Interviewer: The target is the bacterial ATP synthase delta subunit: MKHKLRPKELTMALFSVSEKNQVLEEVRNALLSLSGLASTNSYFRLFFQSKKIAVDQKVDILNKLLGDQGHPLVNELVSYLNTSTALSDLKIISKLFDTMFKDNKNILSVHGTVAQNMTESEIESLRSSLGQLLGREMDITIDIDPSLIGGIKLRIDNTFLDASIQNQLQSLHSKLLQT

The starting nanobody, numbered sequentially, is: DVQLVESGGGLVQAGGSLRLSCAASGFISNVRGDYWGRQAPGKGREWVSGIRTKTGAPAYASSVKGRFTISRDNAKNTLYLQMNNLKPEDTALYYCVKLAPPDSGGDDSDLFKLYWGQGTQVTVSS

Here is the predicted structure of the unmutated complex.
């Protein structure tokens, strides 16, 4: 390697090569799987941070361990990470790639908070209504806050939001409260 | 210039075998690995199998593990995929891929470069 790239630079380069080769979704899914392991499995974290395991051995192990839940581009990316910051770098890379993917596919991230659990049918109805209202595909997550008296709170996480989108969301919110 | 040319595809009945070859011409410095991918009609590109240059370690997608075997002849600069117990779901255009860092100096905006072959069709009839 010529020099160490920062997590943002690594993410942009990975996104560029993934887009050029039409594997954005596959690479995104592999990053989510890898960062998911990093967040939930203490043995994986010990392996990933280990100074005793050579970087090429880590890539070999990832290829064998992950199979089709991984991707060769993602596993080779590990060779560019500094061992001391690899876990935090992976988290940054995975999050930024996901944001860039959603922007590339024109997908809005919507976070809703409700007083009681929604059925899958209710979530799909909300997704469809928002999609038709905003003309965009939605990635919806729902959290439960029993302290809410009723209704639903909606939040858009994408940083670009214009006034017409805000007005449409307010109108939808008002309609949901009437029922 | 670099060219990858696949061969060995064809029509075969379920349960049959095929051996794919990928001959490479031209020079690519610092190849990290050789891979087989495939694309069925209406589907995206799937990773199938790979072999890393430095270690020779093979890896497989779960859908082909135990049935497919990747190998590489470094002297002939040729990549192989032995496909046994073929299923109709294996029907796809199969292509080889080489993964390498970019060659240029200066500002390095690309992390990897992928070299693709044209592909060889594999059709598995029931």

Designer: All structures and effects discussed here are computed, not measured.

Interviewer: What does R52W+S104Q do to the binder?

Designer: It is predicted to be very harmful. In CDR2, R52 forms salt bridges with the target's D56, D60 and E76 and hydrogen-bonds to the D56 backbone. Tryptophan gives these up and rests against target N63 and P72. Position 104 has no lasting contact either way, so the lost charge pairing is the likelier cause.

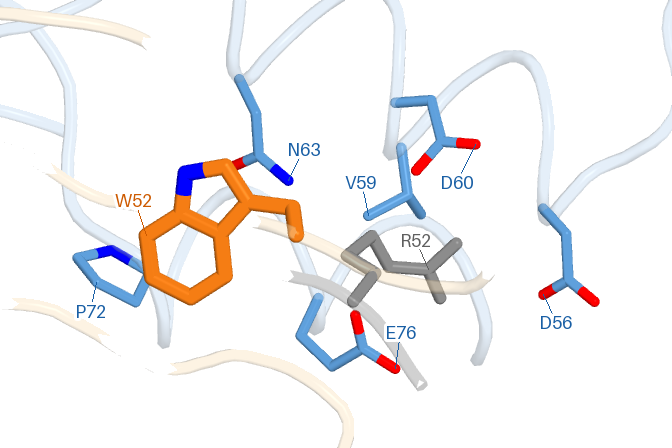
Binder R52W near target D56, D60 and E76, with the old side chain gray, the new one orange and target residues blue. These views use one predicted model apiece and draw its polar contacts as dashes; the text follows the consensus of the predictions, so the two can differ.

Interviewer: And Y35D+L99N, from the starting design?

Designer: This mutant is also predicted to be very harmful. Y35 in CDR1 lies against the target's P72, and L99 in CDR3 against its L73 and E76. Small polar groups probably suit this partly nonpolar surface poorly, but no reliable binding arrangement emerges to show what they do.

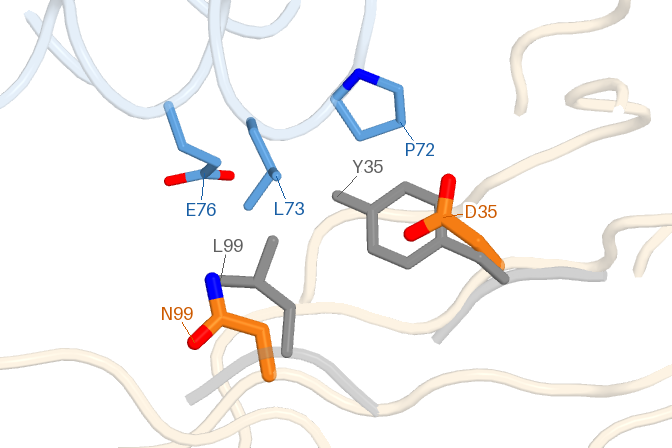
Y35D+L99N laid onto the earlier pose, beside target P72, L73 and E76.

Interviewer: What about G106S+D108S+L111I, all in CDR3?

Designer: The prediction is helpful, and this becomes the working design. Isoleucine preserves leucine's contacts with target L10, A13 and Y80, including a backbone hydrogen bond to Y80. Neither serine touches the target consistently. Framework R45 and W47 gain contacts with target V23 and G70, respectively, but it is unclear which replacement matters.

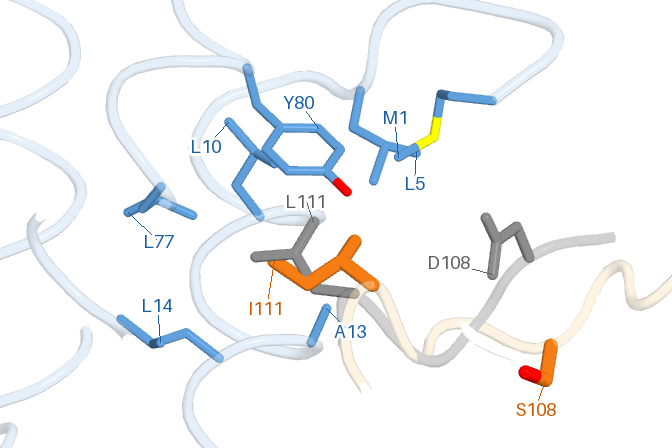
L111I and D108S, with target L10, A13 and Y80.

Interviewer: How does R32Y+R52Y compare with that working design?

Designer: It comes out as very harmful. R32 in CDR1 has a salt bridge to target E76, whereas Y32 simply lies against E76 and K2. Y52 only grazes the target's D60 and N63. Removing both positive charges plausibly leaves the acidic patch without enough partners.

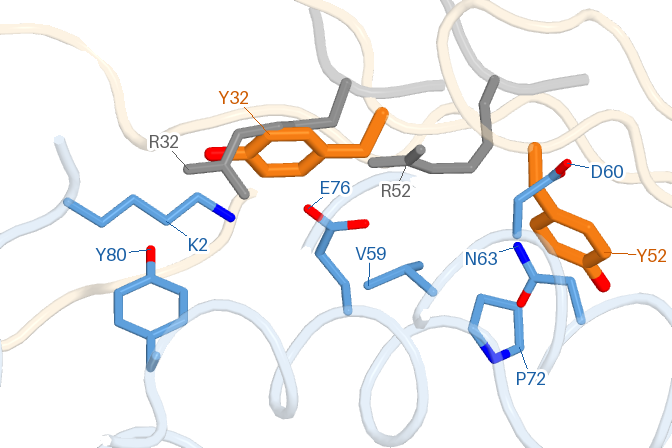
R32Y+R52Y among target K2, D60, N63 and E76.

Interviewer: What happens with K54I+F112V?

Designer: That pair is predicted to be harmful. In CDR2, isoleucine still touches target D56 but cannot form lysine's salt bridge. In CDR3, F112 spans target L73, E76, L77 and Y80, while the smaller valine reaches only V17. Either loss could contribute.

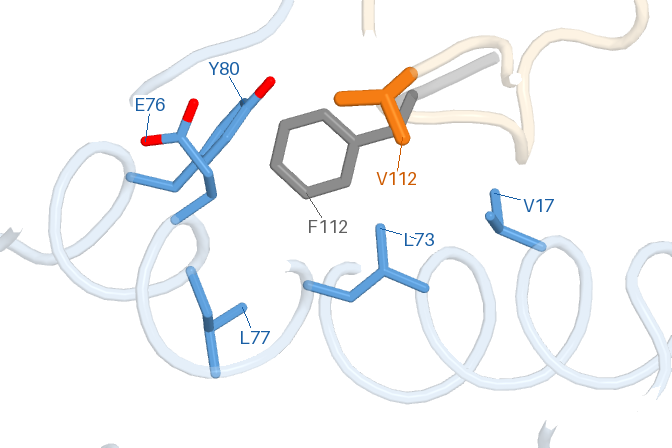
F112V with target V17, L73, L77 and Y80.

Interviewer: And L99N+F112G?

Designer: A very harmful effect is predicted. Binder L99 normally touches target E76, as does the ring of F112, which glycine removes entirely. The complex cannot be modelled with confidence, so I can only infer that too much nonpolar surface is gone.

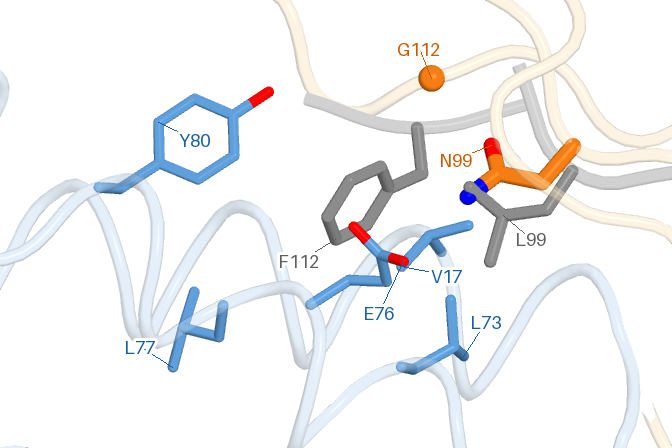
L99N+F112G overlaid on the earlier pose, near target L73, E76, L77 and Y80.

Interviewer: What does R52Y+F112Y do?

Designer: It is predicted to be harmful. Y112 keeps most of phenylalanine's contacts, adds target V17 and hydrogen-bonds to the backbone of L73 and L77. Y52 hydrogen-bonds to target D56 and lies against V59 and D60, but arginine's salt bridges vanish. I suspect position 52, though the replacements are not separated.

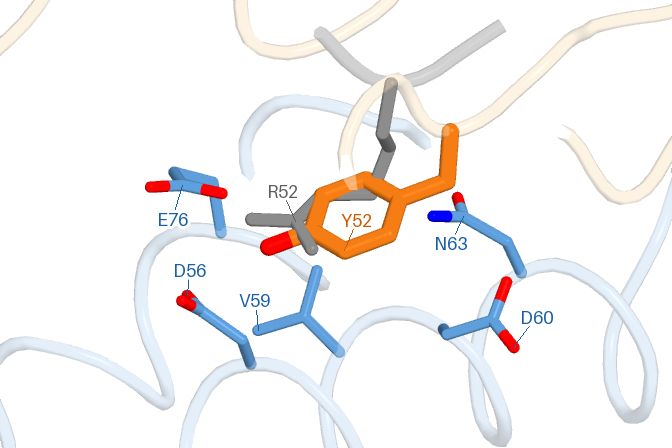
R52Y beside target D56, V59, D60 and E76.

Interviewer: How about I111V+F112E?

Designer: Harmful, according to the prediction. V111 retains target A13 and Y80 but no longer reaches L10. E112 touches target L73 and hydrogen-bonds to Y80, yet loses E76 and L77. Thinner packing and a negative charge near the target's acidic E76 are both plausible costs.

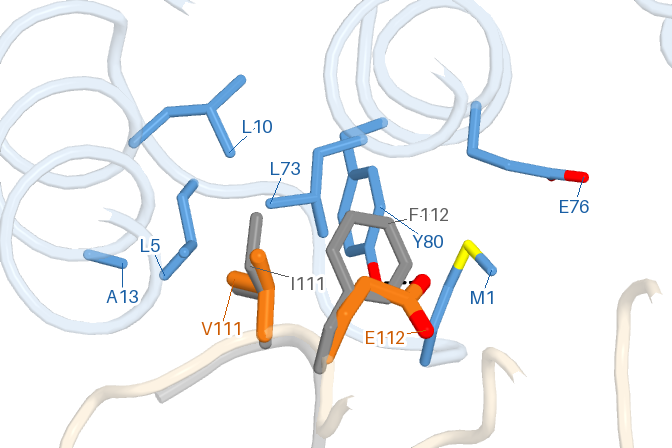
I111V+F112E with target L10, A13, L73, E76 and Y80.

Interviewer: What comes of A57K+L99K?

Designer: The mutant is predicted to be very harmful. A57 in CDR2 sits against target D60, but lysine there finds no consistent partner. K99 does form a salt bridge with target E76. However, the binder shifts, and its framework loses contacts with target N21, V23 and G67. A new charge pair apparently cannot make up for a disturbed fit.

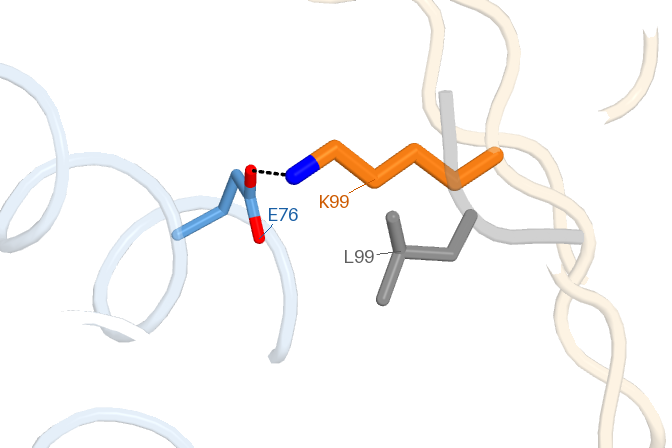
L99K beside target E76, with the old binder laid onto the new pose.

Interviewer: And Y35R+R52K+L99Y?

Designer: Together they are predicted to be very harmful. Position 35 becomes charged beside target P72, and position 99 becomes bulkier beside E76. Lysine at 52 stays positive but lacks arginine's broad hydrogen-bonding group. With no dependable structure, I cannot apportion the effect.

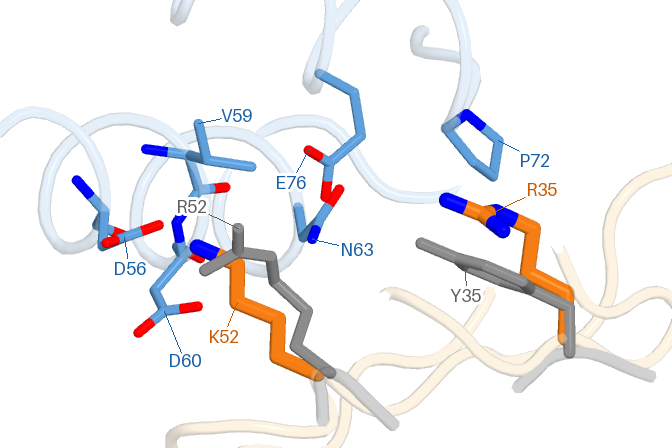
Y35R and R52K laid onto the earlier pose, near target D56, D60, P72 and E76.

Interviewer: What is the effect of R32S+A57V?

Designer: The prediction calls it harmful. The short S32 gives up the salt bridge and scarcely reaches target E76. V57 keeps target D60 and adds K64, while binder K54 loses its packing against D56. Lost contact at 32 or extra bulk in CDR2 could be responsible.

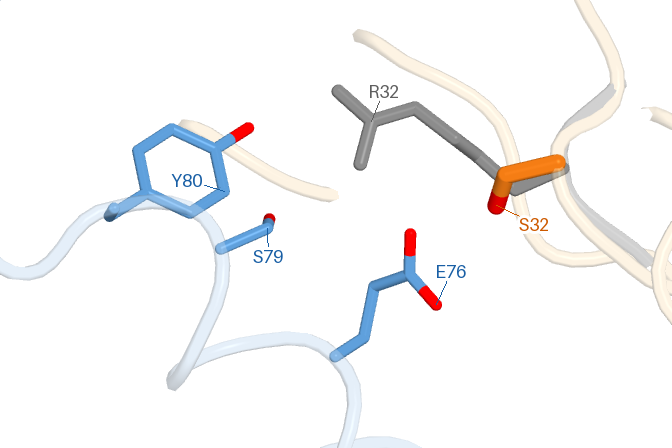
R32S with target E76, S79 and Y80.

Interviewer: What about R32N+S109N+F112K?

Designer: This one is predicted to be very harmful. It removes R32's charge beside target E76, alters a CDR3 serine that only brushes target A13, and puts lysine where F112 meets a largely hydrophobic surface. That last change looks the most disruptive chemically, but the modelled complex is too uncertain to confirm it.

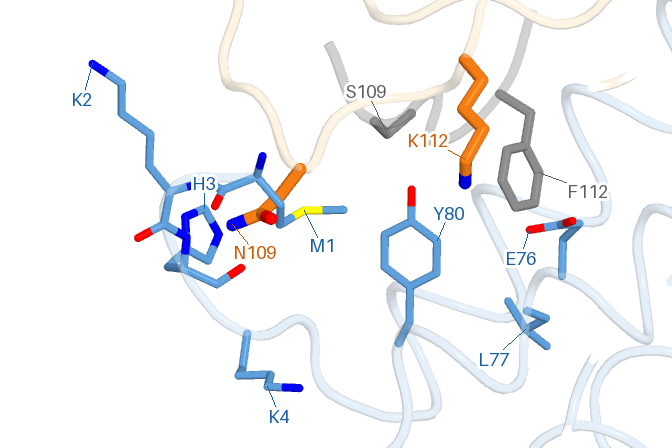
S109N and F112K overlaid on the earlier pose, with target K2, E76, L77 and Y80.

Interviewer: How does R32L+S109P fare?

Designer: It is predicted to be helpful and becomes the working design. L32 lies against target E76 without a salt bridge, so that charge pair is dispensable here. P109, like serine, only skims target A13, though proline may stiffen the loop. Elsewhere some framework contacts go, while binder W47, L99 and W116 gain target D68, P72 and V23, respectively. Neither replacement can take sole credit.

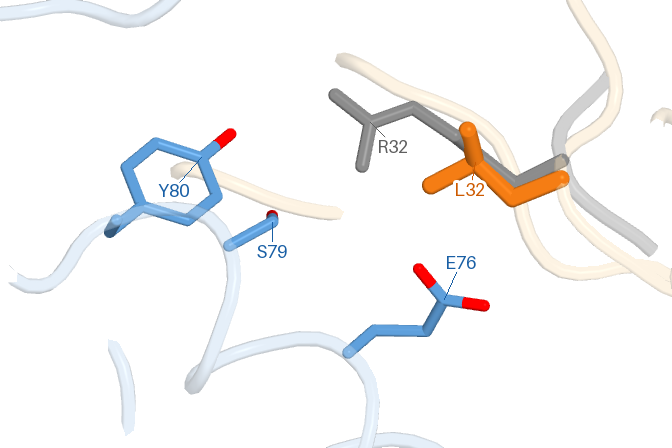
R32L with target E76, S79 and Y80.

Interviewer: And P101R+G105D on top of that?

Designer: The pair is predicted to be helpful, so it is carried forward. In CDR3, P101 has no lasting target contact, whereas the long arginine hydrogen-bonds to target S79 and lies against Y80. Binder I111 also reaches target L14, although D110 loses a hydrogen bond to S16. D105 makes no regular contact, which points toward R101 without excluding an effect on loop shape.

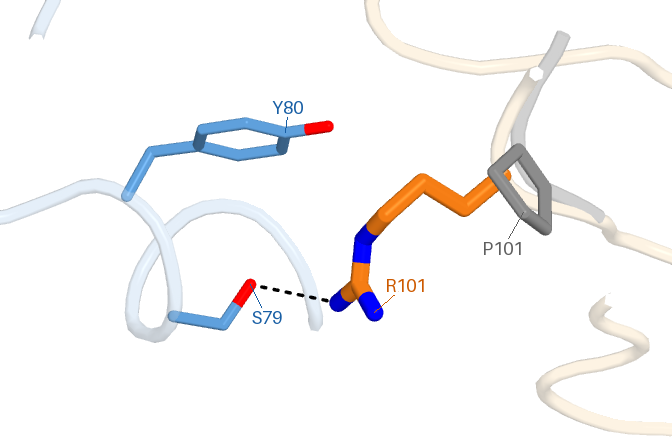
P101R beside target S79 and Y80.

Interviewer: What does K54M+I111G do?

Designer: Against the updated working design, it is predicted to be very harmful. Methionine cannot keep the salt bridge to target D56, and glycine removes the side chain that meets target L10, A13, L14 and Y80. Both losses may matter, but no trustworthy arrangement is found.

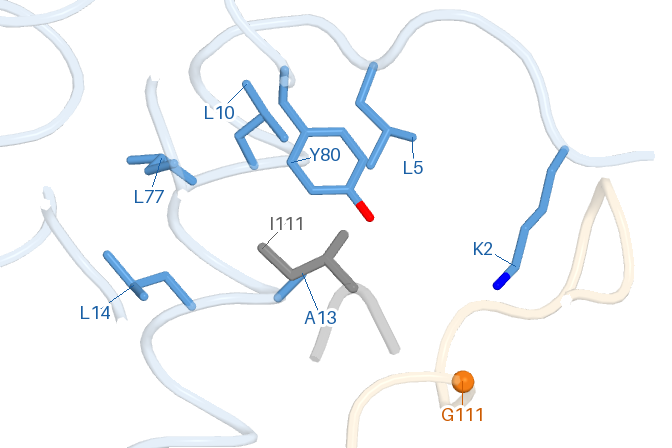
I111G laid onto the earlier pose, with target L10, A13, L14 and Y80.

Interviewer: Which design is best overall?

Designer: The one carrying R32L+P101R+G105D+G106S+D108S+S109P+L111I. It is predicted to be far better than the start, with a confidently modelled interface: DVQLVESGGGLVQAGGSLRLSCAASGFISNVLGDYWGRQAPGKGREWVSGIRTKTGAPAYASSVKGRFTISRDNAKNTLYLQMNNLKPEDTALYYCVKLARPDSDSDSPDIFKLYWGQGTQVTVSS

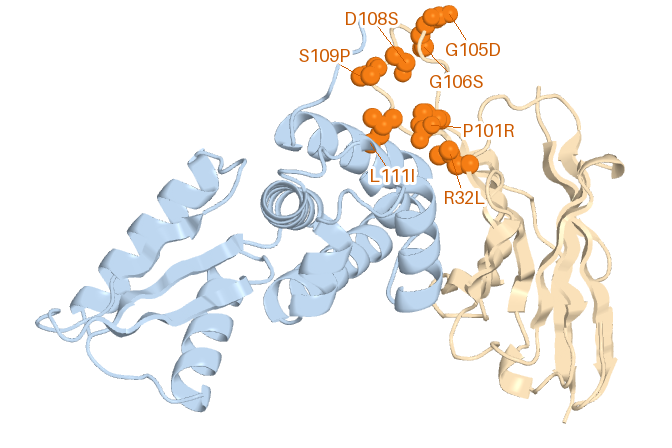
The final complex, with the target pale blue, the binder pale orange and side chains that differ from the start as orange spheres.

Interviewer: So what does this target want from a binder?

Designer: Every mutant combines replacements, so individual preferences are inferences. The predictions favor positive charge in CDR2, with R52 facing target D56, D60 and E76, and K54 beside D56. They also favor substantial hydrophobic side chains: I111 against target L10, A13, L14 and Y80, F112 against L73, L77 and Y80, and Y35 and L99 around P72.

Around that core, the favored design has leucine at 32, arginine at 101 reaching target S79, and a small alanine at 57. Binder D110 pairs with target K20, and framework R45, W47 and W116 extend the interface, though none of these four is varied.

The predictions argue against aromatic residues at 52, losing the charge at 54, shrinking 111 or 112, and putting polar or charged side chains at 35, 99 or 112.